# Substitutions in a minibinder against a Kwoniella metallo-beta-lactamase domain-containing protein

The target was a metallo-beta-lactamase domain-containing protein from Kwoniella.

Target sequence, possibly a single domain: MSITVEFHEVVSLPHQQDIFQTTVEVDWFKPFANAFGAVHKRGHPGHHQSPFSYQYIVERPHGGGMMLIDPSLSPVRLGLDQVPDLKIWVVTRGD

Starting binder sequence: NDKKLSEKSTSEKVATLRMIVTILERAERRGGTAEGKRALDILEGNDLADISLDRIRELYRVFQ

Co-folded model of the target and the binder:
């Protein structure tokens, strides 16, 4: 019981060239911040930025809208558990 | 030029999302002001694709 999510990292600092993009299966009941944090390498031991502190924007397929979401919520809690092929933009802070 | 955010190229989306997040962070710091409350209401309560780029740029200028 999962959905397919394409995460796109947007680093807020100027001149950062690393746009991280990965596609993962997110469990229906897992908070999106936990799912992103598990695959996001930039938050490694030298950095204390919680994946819960970033801004998350869901983009529905086929021009179906773009919404800020609370990343502590899961696909089911946001009513996204039946939506195929979500794209989520995650705006992270540089250090 | 009211092209929707969802219709823009990846690079244009990235630039626009950076502006939106900057506005959010600065508006939260000014949350007790009318300008701060208005910006948060616009950005947090709506489909971002329906907000015109000119409006996003106007908000960005207010909070620079």
């Amino acid at each position: 019981m999962s959905i397919t999510v394409e995460f796109h990292e947007v680093v807020s600092l100027p001149h950062q060239q690393d746009i991280f993009q990965t596609t993962v299966e997110v469990d229906w009941f897992k908070p999106f911040a936990n799912a992103f944090g598990a695959v996001h390498k930039r938050g490694h031991p030298g950095h204390h930025q919680s994946p819960f502190s970033y801004q998350y924007i869901v983009e529905r397929p086929h021009g179906g809208g773009m919404m800020l979401i609370d990343p502590s919520l899961s696909p089911v809690r946001l009513g996204l558990d039946q939506v195929p092929d979500l794209k989520i933009w995650v705006v992270t802070r540089g250090d | 030029n009211d092209k929707k955010l969802s219709e823009k190229s990846t690079s244009e989306k990235v630039a626009t999302l950076r502006m939106i997040v900057t506005i959010l962070e600065r508006a939260e710091r000014r949350g007790g002001t009318a300008e701060g409350k208005r910006a948060l209401d616009i950005l947090e309560g709506n489909d971002l694709a329906d907000i015109s780029l000119d409006r996003i740029r106007e908000l960005y200028r207010v909070f620079q």

All structures and binding outcomes here were computed predictions, not experimental measurements.

## p.Asn46Tyr

With p.Asn46Tyr, predicted recognition of the target was far poorer than for the starting design, which remained the reference, the best design so far. Both side chains at this loop position only grazed target Met66 and Met67. Binder Leu24 gained packing against target Gln55, while binder Arg18 lost its packing against target Val10. These small shifts did not explain so large a loss.

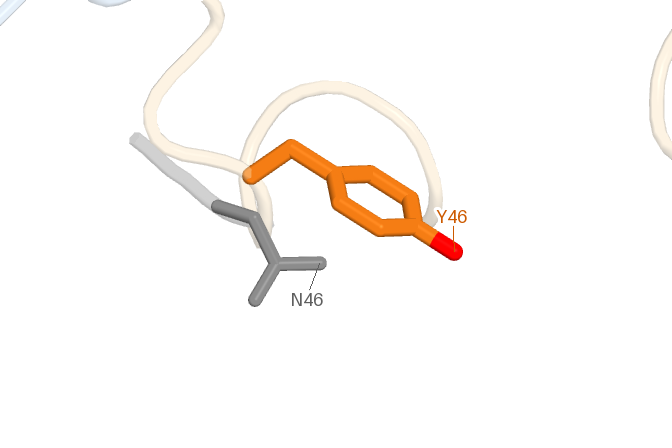
Close-up of p.Asn46Tyr, with the old side chain gray and the new one orange; target residues, blue in close-ups, were too distant to draw here. The close-ups each come from a single predicted structure, whose polar contacts are dashed; the discussion ignores those that don't recur across predictions.

## p.Leu5His, p.Leu43Glu, p.Glu44Tyr and p.Leu48Val

Predicted affinity for the candidate with p.Leu5His, p.Leu43Glu, p.Glu44Tyr and p.Leu48Val went down sharply, and no reliable pose emerged. In the reference, loop residues Leu5 and Leu48 rested against target Met66, while positions 43 and 44 of helix 2 skimmed target Leu68. Poorer hydrophobic cover of that methionine may have contributed, but no substitution was isolated.

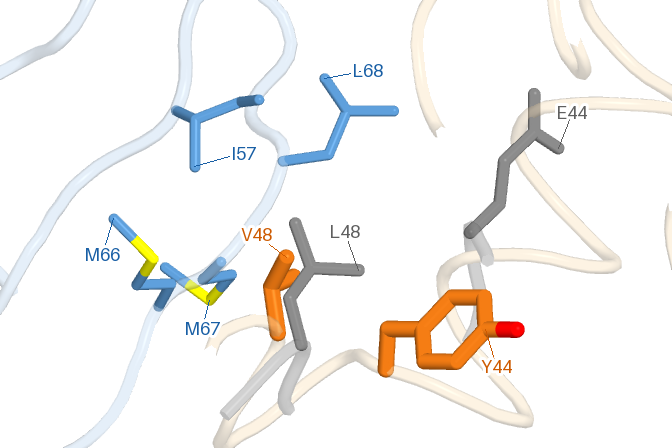
The p.Leu48Val and p.Glu44Tyr substitutions, with target Ile57, Met66, Met67 and Leu68.

## p.Asp47Leu

In silico, the affinity of the p.Asp47Leu candidate declined steeply relative to the reference. Binder Asp47 had lain against target Gly65 and hydrogen-bonded to the backbone of target Met66. A leucine side chain cannot make that bond, which may be why the candidate could not be placed with confidence.

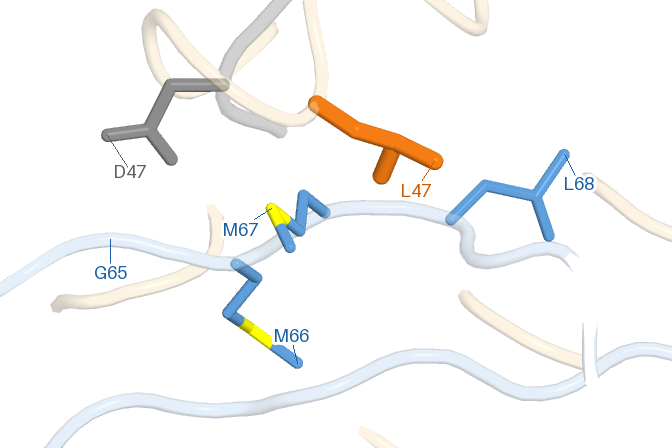
The p.Asp47Leu substitution, with target Gly65, Met66, Met67 and Leu68.

## p.Ala49Pro

When p.Ala49Pro was tried, modelled binding dropped far below the reference, and the pose became uncertain. Binder Ala49 had only brushed target Met66. Proline restricts backbone geometry, so it may have distorted the neighbouring loop residue Leu48, whose backbone had hydrogen-bonded to that methionine's backbone.

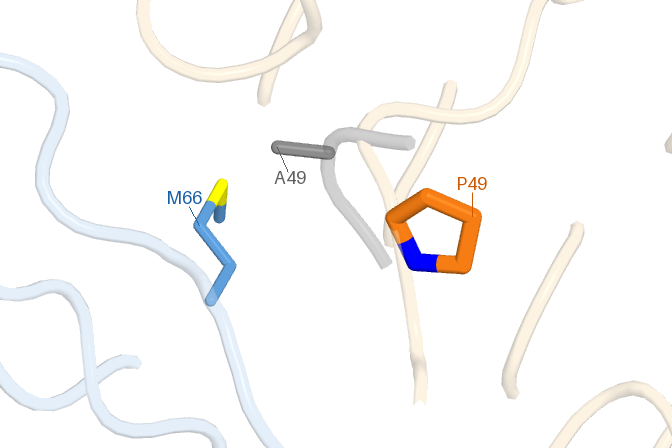
The p.Ala49Pro candidate laid onto the earlier pose, with target Met66.

## p.Leu5Phe and p.Ser6Tyr

Next came p.Leu5Phe with p.Ser6Tyr. Relative to the reference, predicted affinity was lowered. In the binder's N-terminal loop, Phe5 kept the contact with target Met66 and added target Glu59. Binder Tyr6 reached target Gly63, whereas serine had made only glancing contacts. The added aromatic packing did not explain the decline, and showed that new contacts need not improve a design.

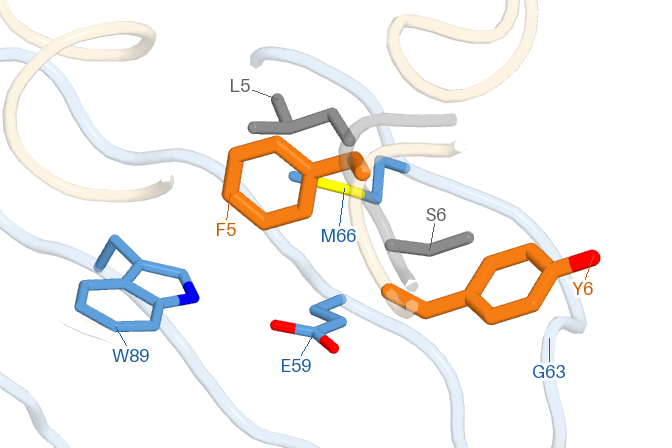
The p.Ser6Tyr and p.Leu5Phe substitutions, with target Glu59, Gly63, Met66 and Trp89.

## p.Lys13Val, p.Val21Phe, p.Asn46Leu and p.Leu48Tyr

In predicted binding, the candidate with p.Lys13Val, p.Val21Phe, p.Asn46Leu and p.Leu48Tyr was severely impaired, with no dependable pose. On binder helix 1, Lys13 had formed a salt bridge with target Glu59, and Val21 had fitted against target Gln55 and Val91. Aromatic rings at binder positions 21 and 48 may have crowded the interface, though the effects could not be separated.

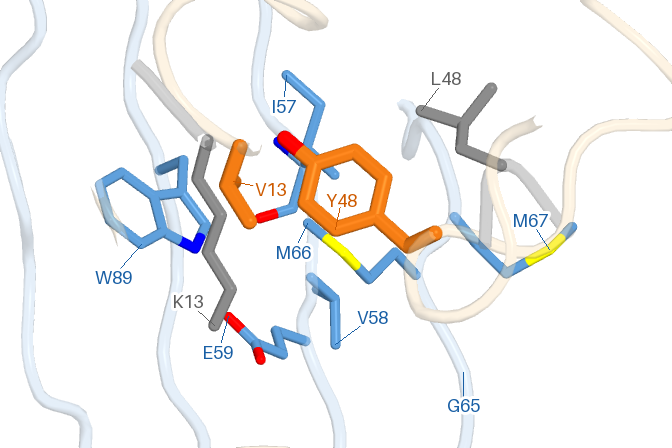
The p.Leu48Tyr and p.Lys13Val substitutions laid onto the earlier pose, with target residues including Ile57, Glu59, Met66 and Trp89.

## p.Leu17Pro and p.Leu43Tyr

With p.Leu17Pro and p.Leu43Tyr, computed recognition of the target was far poorer, and the pose was unresolved. Binder Leu17 had nestled against target Ile57 and Trp89, while binder Leu43 was peripheral. Proline lacks the backbone hydrogen-bond donor that a mid-helix residue normally supplies, making it a plausible but unproven cause.

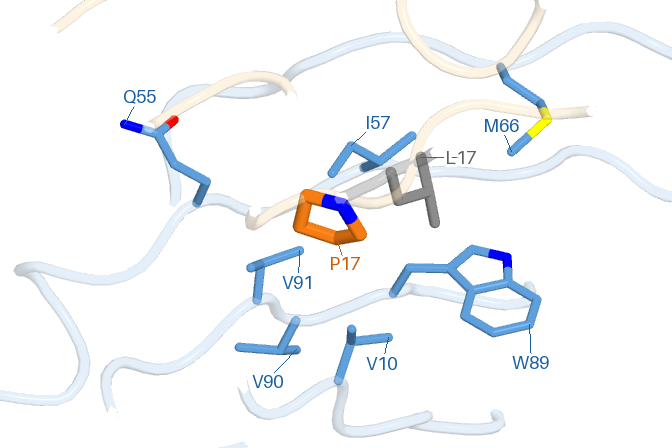
The p.Leu17Pro substitution laid onto the earlier pose, with target residues including Ile57, Met66 and Trp89.

## p.Leu5Ile, p.Val14Lys, p.Leu24Asn and p.Leu48Asn

Predicted affinity for the candidate with p.Leu5Ile, p.Val14Lys, p.Leu24Asn and p.Leu48Asn went far down, leaving no trustworthy pose. Binder Val14, Leu24 and Leu48 had covered target Val10, Leu68 and Ile57, respectively. Burying charged or polar groups against such nonpolar partners was probably costly.

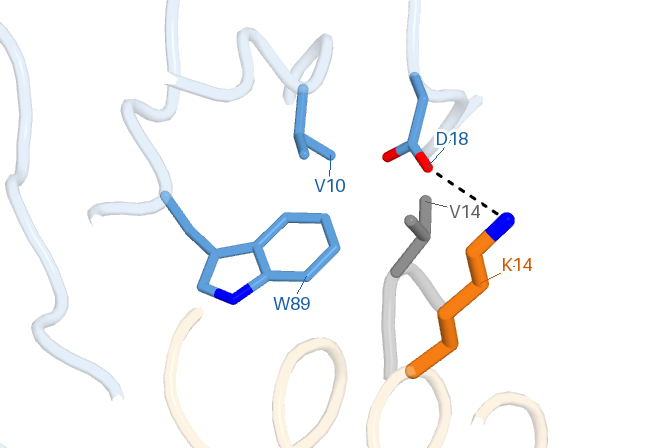
The p.Val14Lys substitution, with target Val10, Asp18 and Trp89.

## p.Val14Ala

In silico, the affinity of the p.Val14Ala candidate improved over the starting design, and it became the reference. On helix 1, alanine kept valine's contact with target Val10 and added target Ile19. Binder Leu17 also reached target Met66, although binder Arg18 lost its hydrogen bond to the backbone of target Val11. The smaller side chain may have let the helix settle closer to the target's strands.

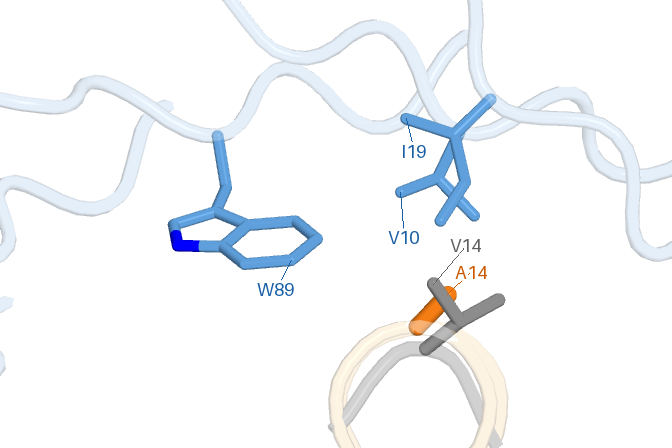
The p.Val14Ala substitution, with target Val10, Ile19 and Trp89.

## p.Asp47Glu and p.Leu48Gln

When p.Asp47Glu and p.Leu48Gln were tried, modelled binding dropped sharply. Binder Glu47 found no lasting contact, Gln48 merely skimmed target Gly64, and the loop's hydrogen bonds to target Met66 disappeared. The pose shifted, and binder Leu24 came away from target Leu68. Keeping the negative charge was evidently not enough to hold this altered loop in place.

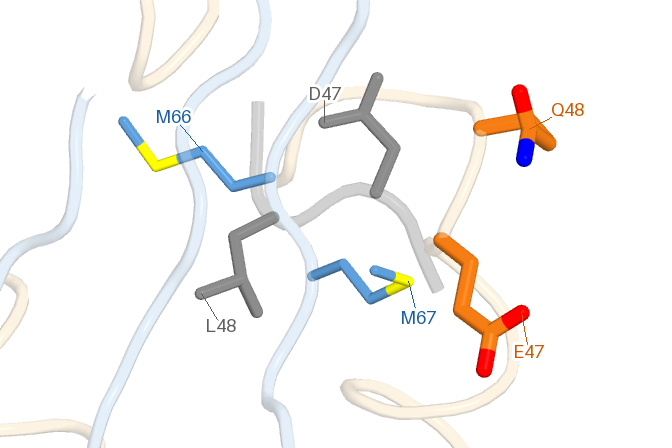
The p.Leu48Gln and p.Asp47Glu substitutions, with the old binder laid onto the new pose beside target Met66 and Met67.

## p.Lys13Leu and p.Leu17Met

Next came p.Lys13Leu with p.Leu17Met. Relative to the reference, predicted affinity was greatly lowered, and no convincing pose emerged. Leucine could not keep the salt bridge to target Glu59, while flexible methionine may have fitted less well where binder Leu17 had met target Ile57, Met66 and Trp89. Either or both could have mattered.

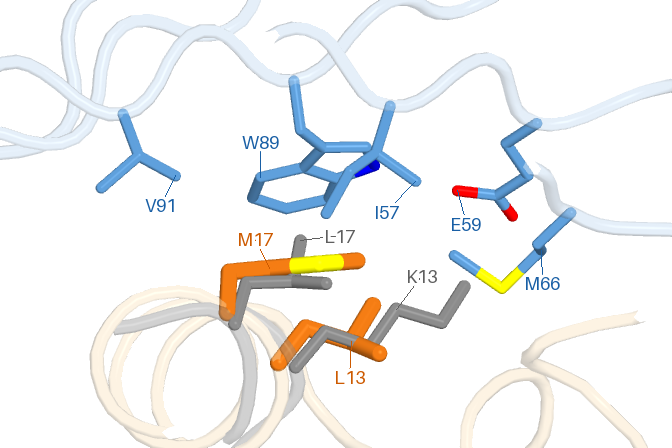
The p.Leu17Met and p.Lys13Leu substitutions, with target Ile57, Glu59, Met66, Trp89 and Val91.

## p.Glu25Ile and p.Leu48Val

In predicted binding, the candidate with p.Glu25Ile and p.Leu48Val was heavily impaired, and its placement was uncertain. Isoleucine could not reproduce the salt bridge from binder Glu25, on helix 1, to target Arg93. Valine, shorter than leucine and branched nearer the backbone, may have fitted poorly against target Ile57 and Met66.

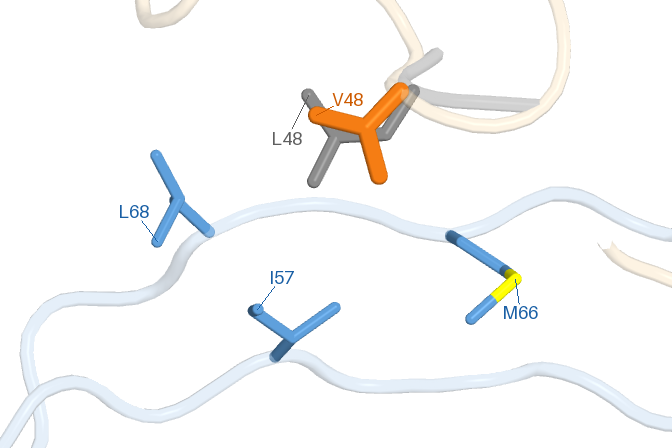
The p.Leu48Val substitution, with target Ile57, Met66 and Leu68.

## p.Ala15Ser and p.Ala49Asp

With p.Ala15Ser and p.Ala49Asp, predicted recognition of the target was better, and both entered the reference. On helix 1, Ser15 hydrogen-bonded to target Gln17, which alanine had only brushed. Binder Asp49 stayed marginal, near target Gly65 and Met66. Elsewhere, binder Ser6 settled against target Met66, and binder Arg18 traded packing against target Val10 for a bond to its backbone and contact with target Val91. The serine's polar contact offered a plausible explanation, but neither substitution was tested alone.

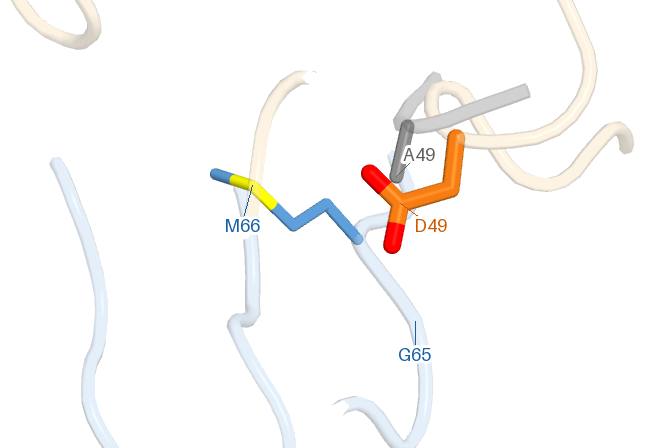
The p.Ala49Asp substitution, with target Gly65 and Met66.

## p.Leu24Phe and p.Leu43Asp

Predicted affinity for the candidate with p.Leu24Phe and p.Leu43Asp went down steeply, without a reliable pose. Target Leu68 had been contacted firmly by binder Leu24 and lightly by binder Leu43. Phenylalanine may have been too bulky there, or aspartate may have destabilized helix 2.

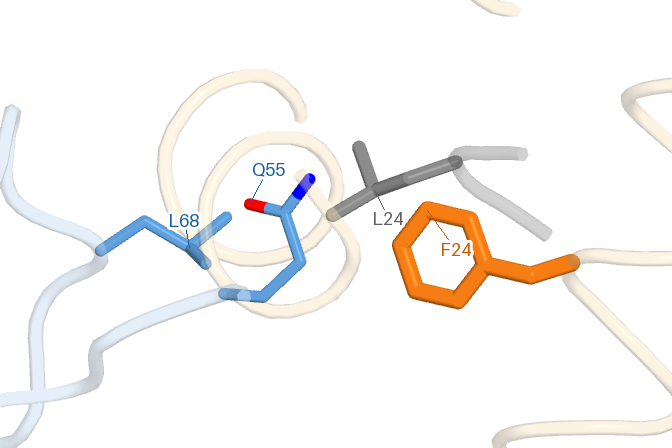
The p.Leu24Phe substitution laid onto the earlier pose, with target Gln55 and Leu68.

## p.Glu25Gln

In silico, the affinity of the p.Glu25Gln candidate was on par with the reference, which was retained. In this reference, binder Glu25 only grazed target Arg93, and glutamine did likewise. The negative charge therefore appeared to contribute little.

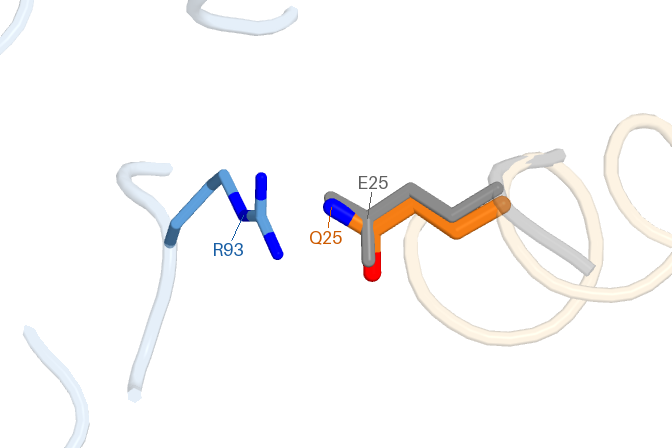
The p.Glu25Gln substitution, with target Arg93.

## p.Ala14Val, p.Val21Ile, p.Gly45Leu and p.Asp47Pro

When p.Ala14Val, p.Val21Ile, p.Gly45Leu and p.Asp47Pro were tried, modelled binding dropped greatly. Binder positions 21 and 45 kept their partners, but Val14 lost target Ile19. Binder Pro47 lost both the packing against target Gly65 and the hydrogen bond to target Met66, and binder Arg18 rearranged. The result agreed with the earlier single substitutions at positions 14 and 47, without identifying a sole cause.

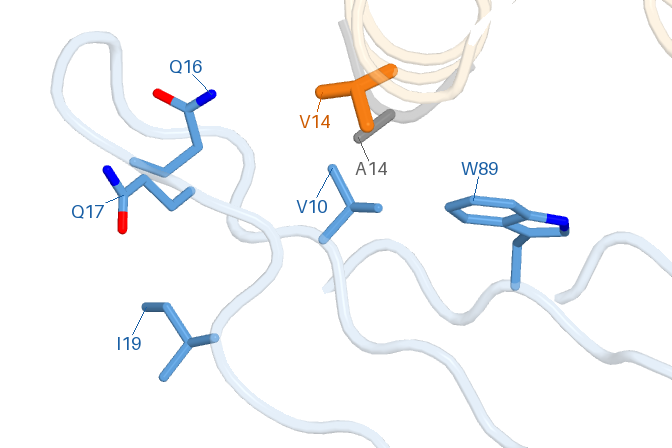
The p.Ala14Val substitution, with target Val10, Gln16, Gln17, Ile19 and Trp89.

## p.Ser11Pro, p.Arg18Ile, p.Glu44Gln and p.Gly45Asn

Next came p.Ser11Pro, p.Arg18Ile, p.Glu44Gln and p.Gly45Asn. Relative to the reference, predicted affinity was raised, and all four were carried forward. Binder Pro11 sat near the start of helix 1, where proline is often tolerated. Its backbone hydrogen-bonded to target Gln17, which Ser11 had only skimmed, and the backbone of binder Ser15 bonded there too.

Binder Ile18 exchanged arginine's hydrogen bonds to target Val10, Ser12 and Thr92 for packing against Val10 and Ser12. Binder Lys13 reached target Met66, while binder positions 44 and 45 remained peripheral. A better-seated helix 1 was a reasonable inference, though the credit belonged to the group.

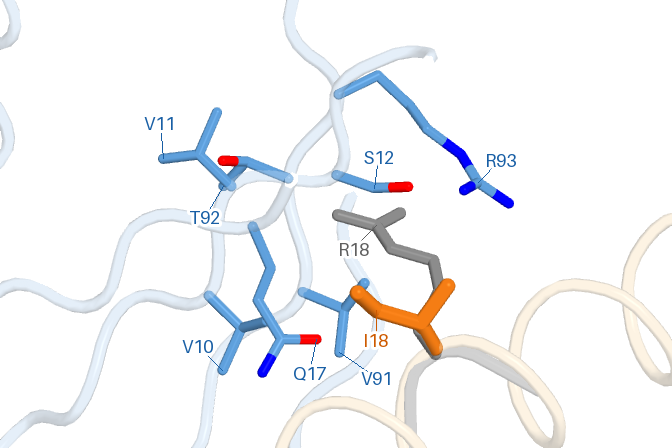
The p.Arg18Ile substitution, with target residues including Val10, Ser12, Val91 and Thr92.

## p.Lys13Ile and p.Asn45Arg

In predicted binding, the candidate with p.Lys13Ile and p.Asn45Arg was essentially unchanged, and the reference stood. Binder Ile13 still lay against target Trp89 but lost target Met66 and the salt bridge to target Glu59, which binder Ser6 now contacted. Binder Arg45 remained at the fringe, near target Met67. The salt bridge thus seemed dispensable in this background.

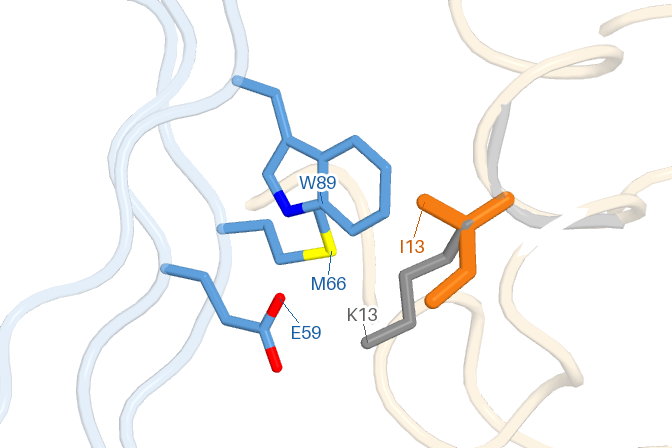
The p.Lys13Ile substitution, with target Glu59, Met66 and Trp89.

## p.Leu5Met and p.Glu25Ser

With p.Leu5Met and p.Glu25Ser, predicted recognition of the target was intact but no better, so neither was kept. Binder Met5 preserved the contact with target Met66. Binder Ser25 replaced a salt bridge to target Arg93 with a hydrogen bond to target Asp95, and binder Thr22 and Arg29 gained polar contacts with target Gly94 and Asp95, respectively. Lost packing may have offset these gains: binder Lys13 and Leu17 left target Met66, and binder Leu48 left target Ile57.

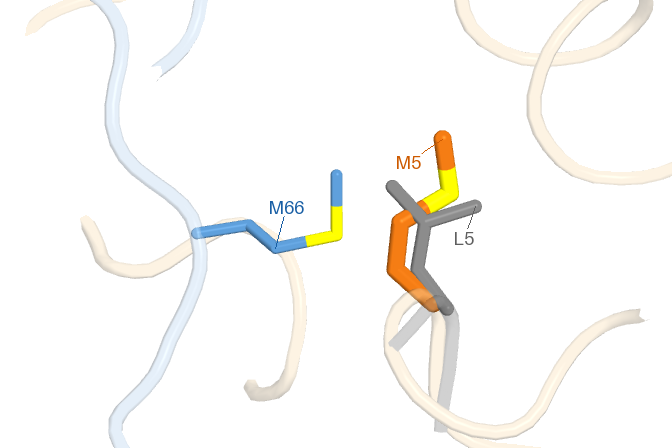
The p.Leu5Met substitution, with target Met66.

## The resulting design and the target's preferences

The best design carried p.Ser11Pro, p.Val14Ala, p.Ala15Ser, p.Arg18Ile, p.Glu44Gln, p.Gly45Asn and p.Ala49Asp. Its predicted binding was far better than that of the starting design, and its interface was modelled with confidence.

Final binder sequence: NDKKLSEKSTPEKASTLIMIVTILERAERRGGTAEGKRALDILQNNDLDDISLDRIRELYRVFQ

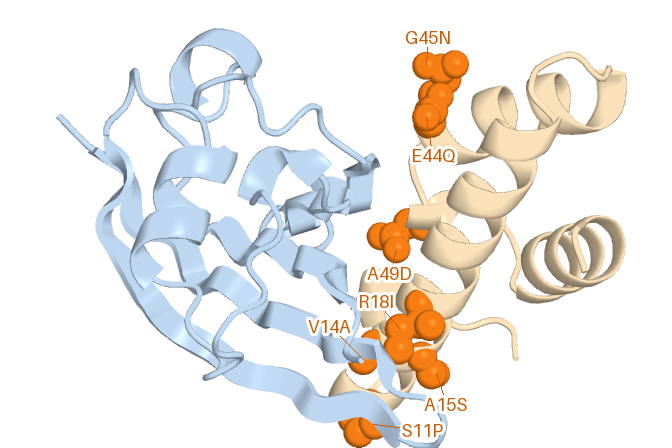
The whole final complex, with the target pale blue, the binder pale orange and side chains that differ from the start as orange spheres.

The predictions favored a helix with a compact hydrophobic face against the target's strands. On the binder, this meant a small Ala14 against target Val10 and Ile19, Leu17 against target Ile57, Met66 and Trp89, and aliphatic side chains at 18, 21 and 24 over target Val10, Val91 and Leu68. Only the benefit of alanine at 14 was isolated. Hydrogen bonds to target Gln17 from binder Pro11 and Ser15 accompanied further gains.

They also favored an intact binder loop along target Gly65 and Met66, with a short hydrogen-bond acceptor in Asp47 and a hydrophobic Leu48 whose backbone paired with the target's. Every candidate that altered either residue fared far worse, although Leu48 was never changed alone. The charges at binder positions 13 and 25 appeared more negotiable, and position 5 accepted methionine.

The predictions argued against tyrosine at binder position 46 and proline at 49. Less directly, through combined substitutions, they also disfavored proline in the middle of helix 1, polar replacements for Leu24 or Leu48, and bulky aromatic rings where aliphatic side chains already fitted.